# Editing a nanobody against Prp3

The starting design is a 121-residue nanobody set against U4/U6 small nuclear ribonucleoprotein Prp3, a component of the spliceosome. Every structure and binding outcome here is computed rather than measured.

Target sequence: MPVFLTKKERKKLRRQSRREAWKEEQEKVRLGLEAPPEPKLRISNLMRALGTEAVQDPTAIEAKVREQIAKRQKTHQDANKARALTKEQKREKCFANKARALTKEQKREKIDRKIREDTSMGVHVAVYRVKDLFECASAKFKVEVNAKQLHMTGCVLLHRGCCLVVVEGGPKQHDKYKRLMLHRIKWEEDMVKDAEGVEVPNACHLVWEGVTKHRAFGEIKFKVMPTEKQAREHFQKHGVEHYWDLAYSGAVLGTAVDQP

Starting nanobody: QVQLVESGGGLVQAGGSLRLSCAASGFTYNNYIMYWYRQAPGKEREWVAAIVAIVGFTRYADSVKGRFTISRDNAKNTVYLQMNSLKPEDTAVYYCNVVIPPIGQEPLDYWGQGTQVTVSA

The predicted pose of the binder on its target:
Amino acid sequence: MPVFLTKKERKKLRRQSRREAWKEEQEKVRLGLEAPPEPKLRISNLMRALGTEAVQDPTAIEAKVREQIAKRQKTHQDANKARALTKEQKREKCFANKARALTKEQKREKIDRKIREDTSMGVHVAVYRVKDLFECASAKFKVEVNAKQLHMTGCVLLHRGCCLVVVEGGPKQHDKYKRLMLHRIKWEEDMVKDAEGVEVPNACHLVWEGVTKHRAFGEIKFKVMPTEKQAREHFQKHGVEHYWDLAYSGAVLGTAVDQP
Amino acid sequence: QVQLVESGGGLVQAGGSLRLSCAASGFTYNNYIMYWYRQAPGKEREWVAAIVAIVGFTRYADSVKGRFTISRDNAKNTVYLQMNSLKPEDTAVYYCNVVIPPIGQEPLDYWGQGTQVTVSA
């Protein structure tokens, strides 16, 4: 017999519990029983904090964000062959450091092998159209970090009125990323301006999903394309201009493509 | 199974007009994109025009805007390229290309054999 709390009810209960704990901590600080805690890293200030030392007291949520950042840095270092330096700088005098380094390399190889196995029957691709991704720092962070944590390749193209998120990977990674893009991110809670300056809710649409033989892109990077011509040429250079043509037709025509 | 048959090419004087046709068969999808490309001797193949079939959304390369019009006849599953005010630099082999992106499958990408367009001075 399942005991059901909805996702909203669990979230509400956790917020109440945190609010009560926060009130208790503030009272201790007010009474001089504890020193004020240093500011915690939040998702909203993470992009600014990357250039400063703002992280002080990780919680479970902040530990997840820090882990995501570390995975992104590790993926970048793999592409730049930093591992040759790590192998060169062996701490063979220190067993614990060498054993720890080998474990990290073994974990990376296991992840890379799993990604290769997940795409052995083809590269799954999903193309999302987002109305505005310029001014939504929280959404931008989630789009980038989750793609990198899932070891997905792709492209995030920023064009006023039609932003594209293209991700490439295995079917399991796409199941998780689709849940992020269509359900976890609440796009409609942000108001954005359309081309006429009218405030409308933000939106994300799944334009296409399917399978290809080869990845069209490398590591996820944000590309700002001020003109539609530049945006199209970017996808044409990668042999996938139809991703742009489909998405842009929907952006211009207001998603009338849902008819048969 | 998918077949693209191009027609309508030929020799025309500068300032003249031609209408190219691309008859497509062997698929039932409505959600496809039809492209026209061209390739002049000694040059790379270049994009000319696109139509997103289900909504009729059209796009053109800068070099042909205002002179060329892409259109579609849904009943015949045929895409046209109306070329007006032709110039000698429009001389090329013109190719039609269809991309069909079925949900959950590999995109289908087919090309025609091409039709020669020659514009004399």
């Amino acid at each position: 017999m399942p005991v059901f709390l909805t996702k909203k009810e669990r979230k509400k209960l956790r917020r109440q519990s945190r609010r009560e704990a926060w009130k208790e901590e503030q009272e201790k600080v007010r009474l001089g029983l504890e020193a004020p805690p240093e500011p915690k890293l939040r998702i909203s200030n993470l992009m600014r904090a990357l250039g400063t030392e703002a992280v002080q007291d990780p919680t479970a949520i902040e530990a997840k964000v820090r882990e995501q950042i570390a995975k992104r840095q590790k993926t970048h270092q793999d592409a730049n062959k930093a591992r040759a330096l790590t192998k060169e700088q062996k701490r063979e005098k220190c067993f614990a450091n060498k054993a720890r380094a080998l474990t990290k390399e073994q974990k990376r190889e296991k992840i890379d092998r799993k990604i290769r196995e997940d795409t052995s029957m083809g590269v799954h691709v999903a193309v999302y159209r987002v109305k505005d991704l310029f001014e939504c720092a929280s959404a931008k962070f989630k789009v980038e970090v989750n793609a990198k944590q899932l070891h997905m390749t792709g492209c995030v193209l920023l064009h006023r009125g039609c932003c594209l998120v293209v991700v490439e990977g295995g079917p399991k990674q796409h199941d998780k990323y689709k849940r992020l893009m269509l359900h976890r991110i609440k796009w409609e809670e942000d108001m954005v301006k359309d081309a006429e300056g009218v405030e409308v809710p933000n939106a994300c649409h799944l334009v296409w999903e399917g399978v290809t033989k080869h990845r069209a892109f490398g590591e996820i990077k944000f590309k700002v394309m001020p003109t539609e011509k530049q945006a199209r040429e970017h996808f044409q250079k990668h042999g996938v201009e139809h991703y742009w043509d489909l998405a842009y037709s929907g952006a211009v025509l207001g998603t009338a493509v849902d008819q048969p | 199974q998918v077949q693209l048959v191009e027609s309508g090419g030929g020799l025309v004087q500068a300032g003249g007009s031609l209408r190219l046709s691309c008859a497509a068969s062997g698929f039932t999808y409505n959600n496809y994109i039809m492209y026209w490309y061209r390739q002049a001797p000694g040059k790379e193949r270049e994009w000319v025009a696109a139509i997103v079939a289900i909504v009729g959304f059209t796009r053109y390369a800068d070099s042909v805007k205002g002179r060329f019009t892409i259109s579609r006849d849904n009943a015949k599953n045929t895409v046209y390229l109306q070329m007006n005010s032709l110039k000698p630099e429009d001389t090329a082999v013109y190719y039609c290309n269809v991309v069909i992106p079925p949900i959950g499958q590999e995109p289908l990408d087919y090309w025609g054999q091409g039709t020669q367009v020659t514009v004399s001075a």

Numbering runs sequentially along each chain and follows no antibody scheme.

In the starting model, the nanobody's CDR3 loop lies along a target strand, making backbone hydrogen bonds to W208, E209 and V211. CDR1 and CDR2 cover a neighboring helical surface, where binder Y35 hydrogen-bonds to target D245 and binder F57 rests on target Y248 and S249. Binder R59 and D62 add salt bridges to target E228 and K229, respectively.

Each design is made from the best one so far, called the parent sequence, and compared with it.

## 1. I to A at position 54, G to Q at position 104

Should this design be considered a gain-of-binding variant?

Prediction: No, it loses binding, and the parent sequence stays.

Binder I54 in CDR2 only grazes target V257, and alanine has no lasting contact. In CDR3, glutamine keeps the backbone hydrogen bond that glycine makes with target E209. These small differences do not explain the loss or show which edit causes it.

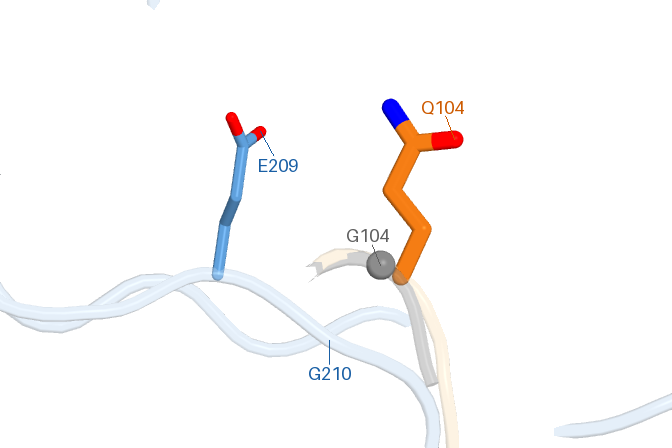
G to Q at position 104 beside target E209 and G210, with the old side chain gray, the new one orange and target residues blue. Throughout, dashed lines are the polar contacts of just the one model drawn; only those that persist from model to model count as bonds in the text.

## 2. P to D at position 101, P to Q at position 107

True or false: these edits change binding very little.

Prediction: False; binding deteriorates sharply, and neither edit is kept.

Both CDR3 prolines lie against target W208, with P101 also reaching target L246 and P107 target T212. The edited nanobody cannot be placed reliably on Prp3. Polar side chains probably suit this greasy patch poorly, and removing prolines may also loosen the loop.

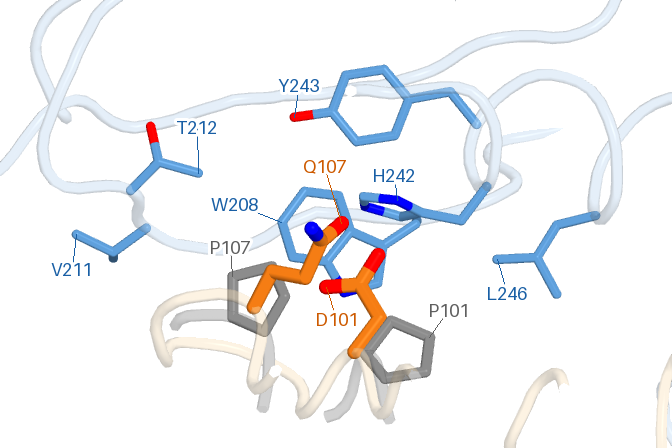
P to D at position 101 and P to Q at position 107, laid onto the parent's pose near target W208, T212 and L246.

## 3. V to N at position 55, I to R at position 103

Does this design still hold onto the target as well as before?

Prediction: Yes, and even better. It becomes the parent sequence.

Binder V55 leans on target L253 and V257, whereas asparagine uses its polarity to hydrogen-bond with the backbone of target S249. Binder I103 brushes target W208 and E209, and arginine finds no stable partner. The pose shifts too, bringing binder V52 onto target L246. The new hydrogen bond may help, but the edits' effects cannot be separated.

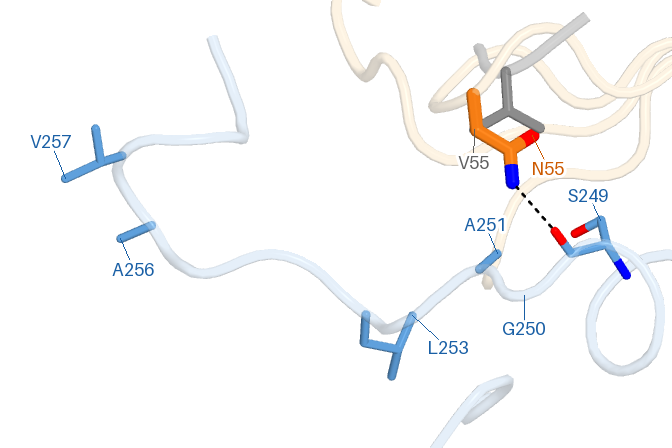
V to N at position 55, with target S249, L253 and V257.

## 4. Y to W at position 35

Which better describes this design: a stronger binder than the parent sequence, or a weaker one?

Prediction: A much weaker one, so tyrosine stays.

Y35 in CDR1 sits against target H242 and D245, hydrogen-bonding to D245 and to the backbone of H242. With tryptophan, no dependable binding pose emerges. Its larger ring lacks the hydroxyl and may crowd the site.

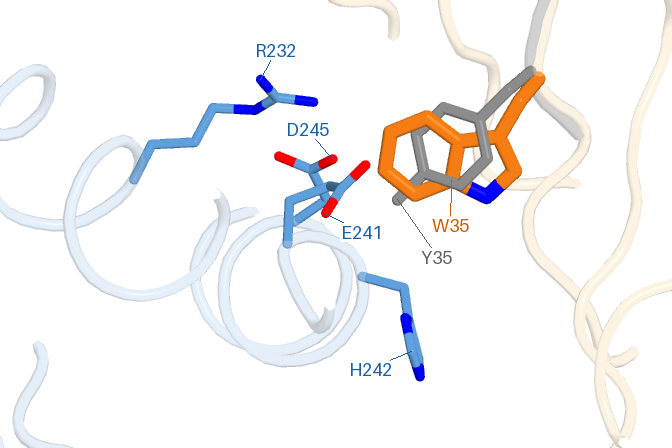
Y to W at position 35, laid onto the parent's pose near target H242 and D245.

## 5. Y to L at position 35

Does this edit make the nanobody a better binder?

Prediction: No, a far worse one. The edit is dropped.

Leucine's side chain cannot make tyrosine's hydrogen bonds to target H242 and D245, and the nanobody's placement again becomes uncertain. Since larger and smaller hydrophobic replacements both fare badly, the site probably favors a hydroxyl held at tyrosine's reach.

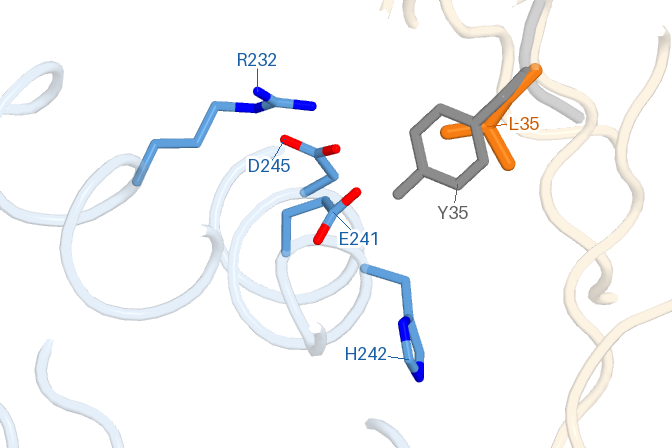
Y to L at position 35, laid onto the parent's pose near target H242 and D245.

## 6. V to A at position 52

Should this design count as a gain-of-binding variant?

Prediction: No, it loses binding, and valine remains.

In the parent, V52 of CDR2 presses against target L246. Alanine only skims target S249, and the nanobody shifts so that its I33 meets L246 instead. Valine's extra carbons seem to fill space against the helix in a way this rearrangement cannot replace.

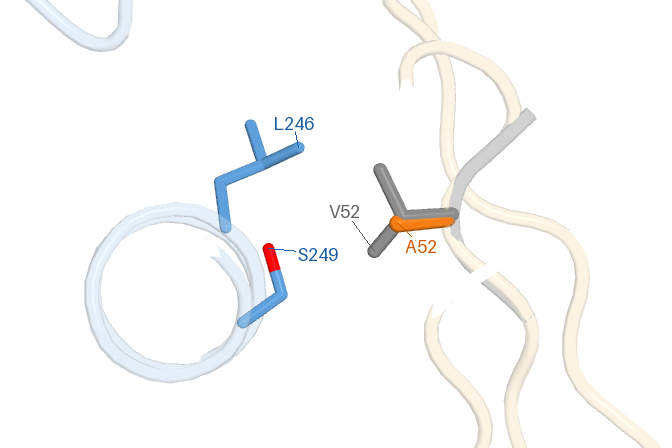
V to A at position 52 near target L246 and S249, with the parent laid onto the new pose.

## 7. G to N at position 56, G to D at position 104

True or false: compared with the parent sequence, these edits make little difference to binding.

Prediction: False; binding improves, and both edits carry forward.

Binder position 56 has no persistent contact before or after, and position 104 gives up a faint touch on target V211. As the pose shifts, however, binder Q105 gains a backbone hydrogen bond with V211 and settles against target G122 and K213. Replacing flexible glycines may favor a useful loop shape, though neither edit can be credited alone.

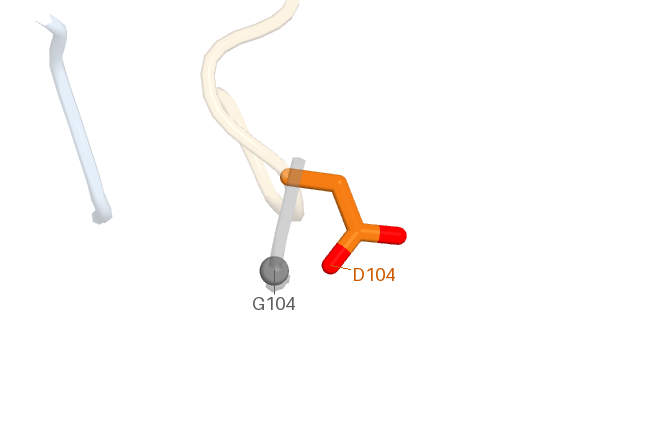
G to D at position 104, with no target residue close enough to be drawn.

## 8. R to N at position 59, P to F at position 102

Does the nanobody still hold on as well with these edits?

Prediction: Yes, about as well. The parent sequence is retained.

Binder R59 forms salt bridges with target E228 and D245 but sits near the positive target R232. Asparagine hydrogen-bonds to E228, perhaps giving up attraction and repulsion together. Binder P102 contacts target G210 and V211, while phenylalanine only brushes target W208 and G210. In the shifted pose CDR2 gains contact with target V252 and L253, so gains and losses may cancel.

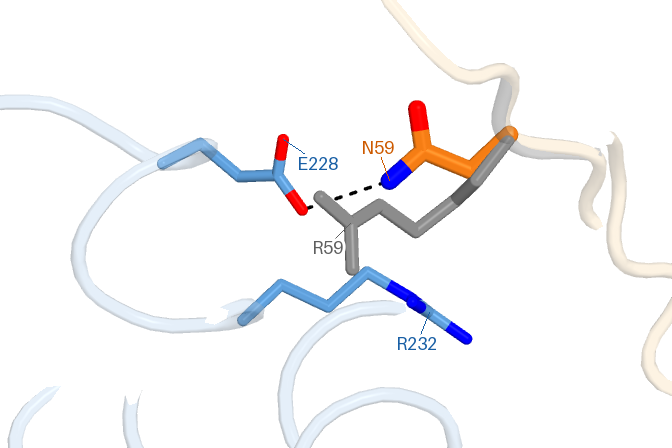
R to N at position 59 near target E228 and R232, with the parent laid onto the new pose.

## 9. P to R at position 101

Is this design a stronger binder than the parent sequence, or a weaker one?

Prediction: A far weaker one, and it is set aside.

Arginine lies against target W208 just as proline does, but the pose moves and binder Q105 loses its hold on target V211 and K213. A long, charged side chain may be hard to accommodate here without disturbing the loop's pairing with the strand.

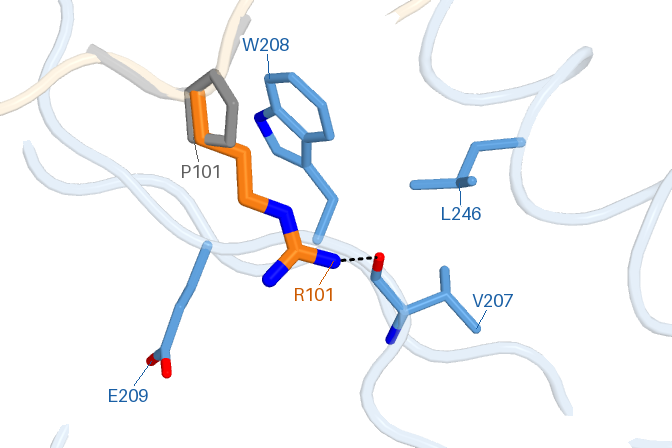
P to R at position 101, with target W208, E209 and L246.

## 10. P to L at position 101

Does this edit make for a better binder?

Prediction: Yes, it does. This is the new parent sequence.

Leucine keeps the contact with target W208 and also reaches target L246, which the parent's proline does not. With the accompanying shift, the backbone of binder P102 hydrogen-bonds to W208, although binder Y35 lets go of target H242. The likely benefit is a nonpolar side chain that spans the hydrophobic surface between strand and helix.

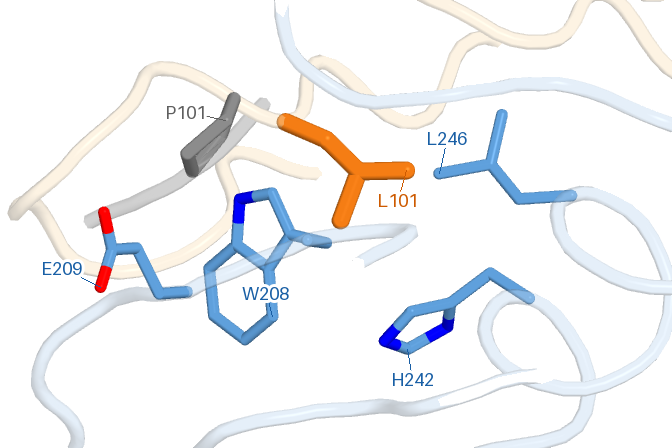
P to L at position 101, with target W208, H242 and L246.

## 11. F to H at position 57, L to N at position 101

Should this pair of edits be considered a gain for binding?

Prediction: No, it brings a large loss, and neither is kept.

Binder F57 rests on target Y248 and S249; histidine keeps S249 but trades Y248 for target V252 and L253. At position 101, asparagine still meets target W208 and adds a backbone hydrogen bond to it, but loses target L246. Reduced hydrophobic contact there is a plausible cause, though the histidine may contribute.

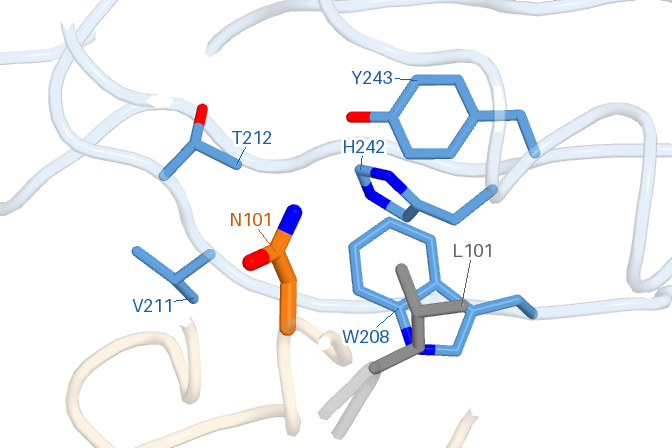
L to N at position 101 near target W208 and H242, with the parent laid onto the new pose.

## 12. L to E at position 101

True or false: this edit leaves binding nearly unchanged.

Prediction: False; binding deteriorates greatly, so leucine stays.

Glutamate lies against target H242, giving up leucine's contacts with target W208 and L246. Each charge has now fared badly as a lone edit here, which suggests that the patch prefers a nonpolar partner.

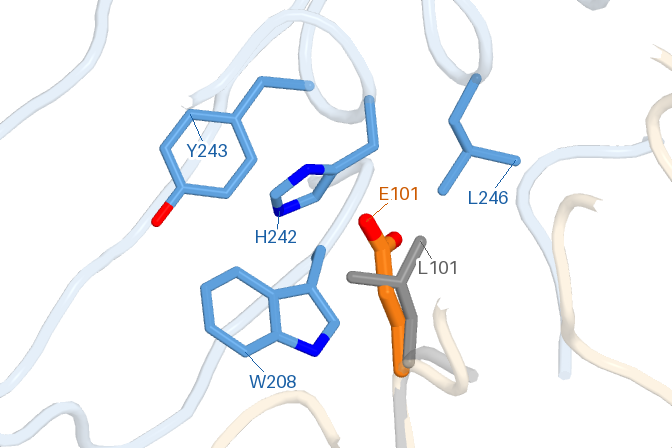
L to E at position 101, with target W208, H242 and L246.

## 13. F to I at position 57, L to D at position 101

Does this design hold onto Prp3 as well as the parent sequence?

Prediction: No, it holds on far less well and is discarded.

The edits remove the aromatic ring beside target Y248 and the leucine on target W208 and L246. The resulting pose is too uncertain to read contacts from. The result fits the apparent dislike of charge at binder position 101, but isoleucine's share is unknown.

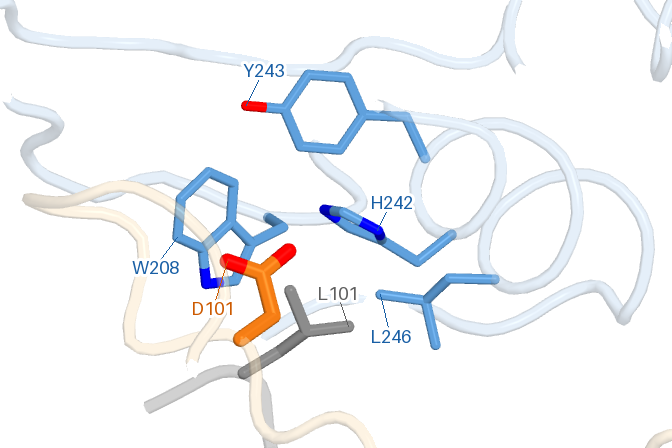
L to D at position 101, laid onto the parent's pose near target W208 and L246.

## 14. Y to F at position 29, N to D at position 55

Which describes this design better: a stronger binder or a weaker one?

Prediction: A much weaker one. The parent sequence stands.

In the parent, binder Y29 touches target P260 and binder N55 hydrogen-bonds to the backbone of target S249. The edited design has no trustworthy placement. Aspartate's side chain cannot donate a hydrogen bond as asparagine's can, which may matter, but so may the hydroxyl lost at position 29.

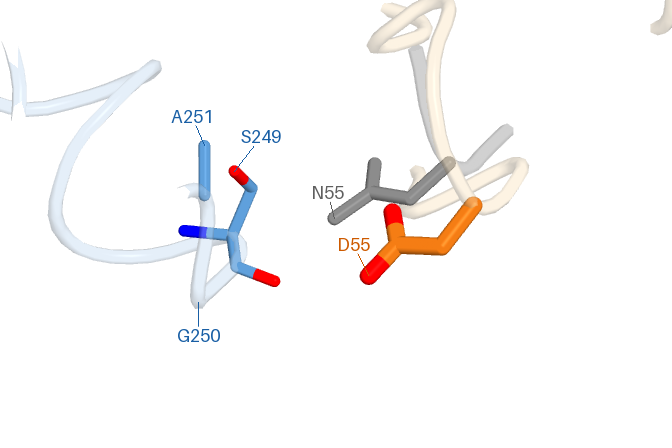
N to D at position 55, laid onto the parent's pose near target S249, G250 and A251.

## What Prp3 wants from a binder

The best overall is design 10, which has a confidently modelled interface and is predicted to bind far better than the start. It carries V to N at position 55, G to N at position 56, P to L at position 101, I to R at position 103 and G to D at position 104.

Final nanobody: QVQLVESGGGLVQAGGSLRLSCAASGFTYNNYIMYWYRQAPGKEREWVAAIVAINNFTRYADSVKGRFTISRDNAKNTVYLQMNSLKPEDTAVYYCNVVILPRDQEPLDYWGQGTQVTVSA

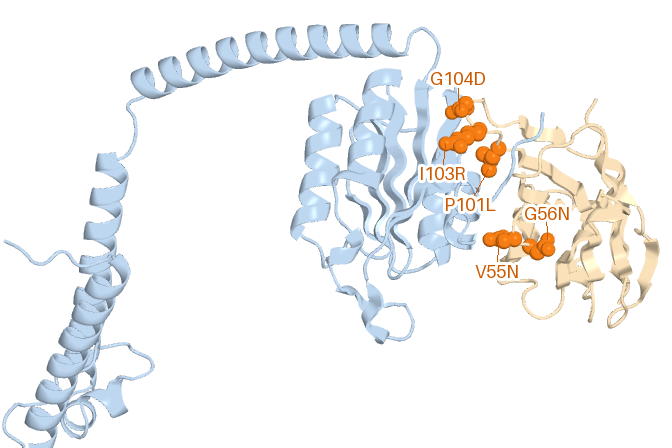
The final complex, with the target pale blue, the binder pale orange and side chains that differ from the start as orange spheres.

The predictions favor a CDR3 whose backbone pairs with the target strand at E209 and V211, with nonpolar residues covering target W208. Leucine is the best residue tried at binder position 101, where it also reaches target L246, and binder P107 sits on W208 as well.

On the helical surface, they favor tyrosine at binder position 35 to hydrogen-bond with target D245, and valine over alanine at position 52. The best design also has a neutral amide at position 55 by target S249 and an aromatic ring at position 57 on target Y248, though these positions were edited only alongside others. Binder positions 59 and 102 appear more tolerant.

The changes to avoid, by these predictions, are a charge at position 101, replacing the tyrosine at position 35, and shrinking position 52.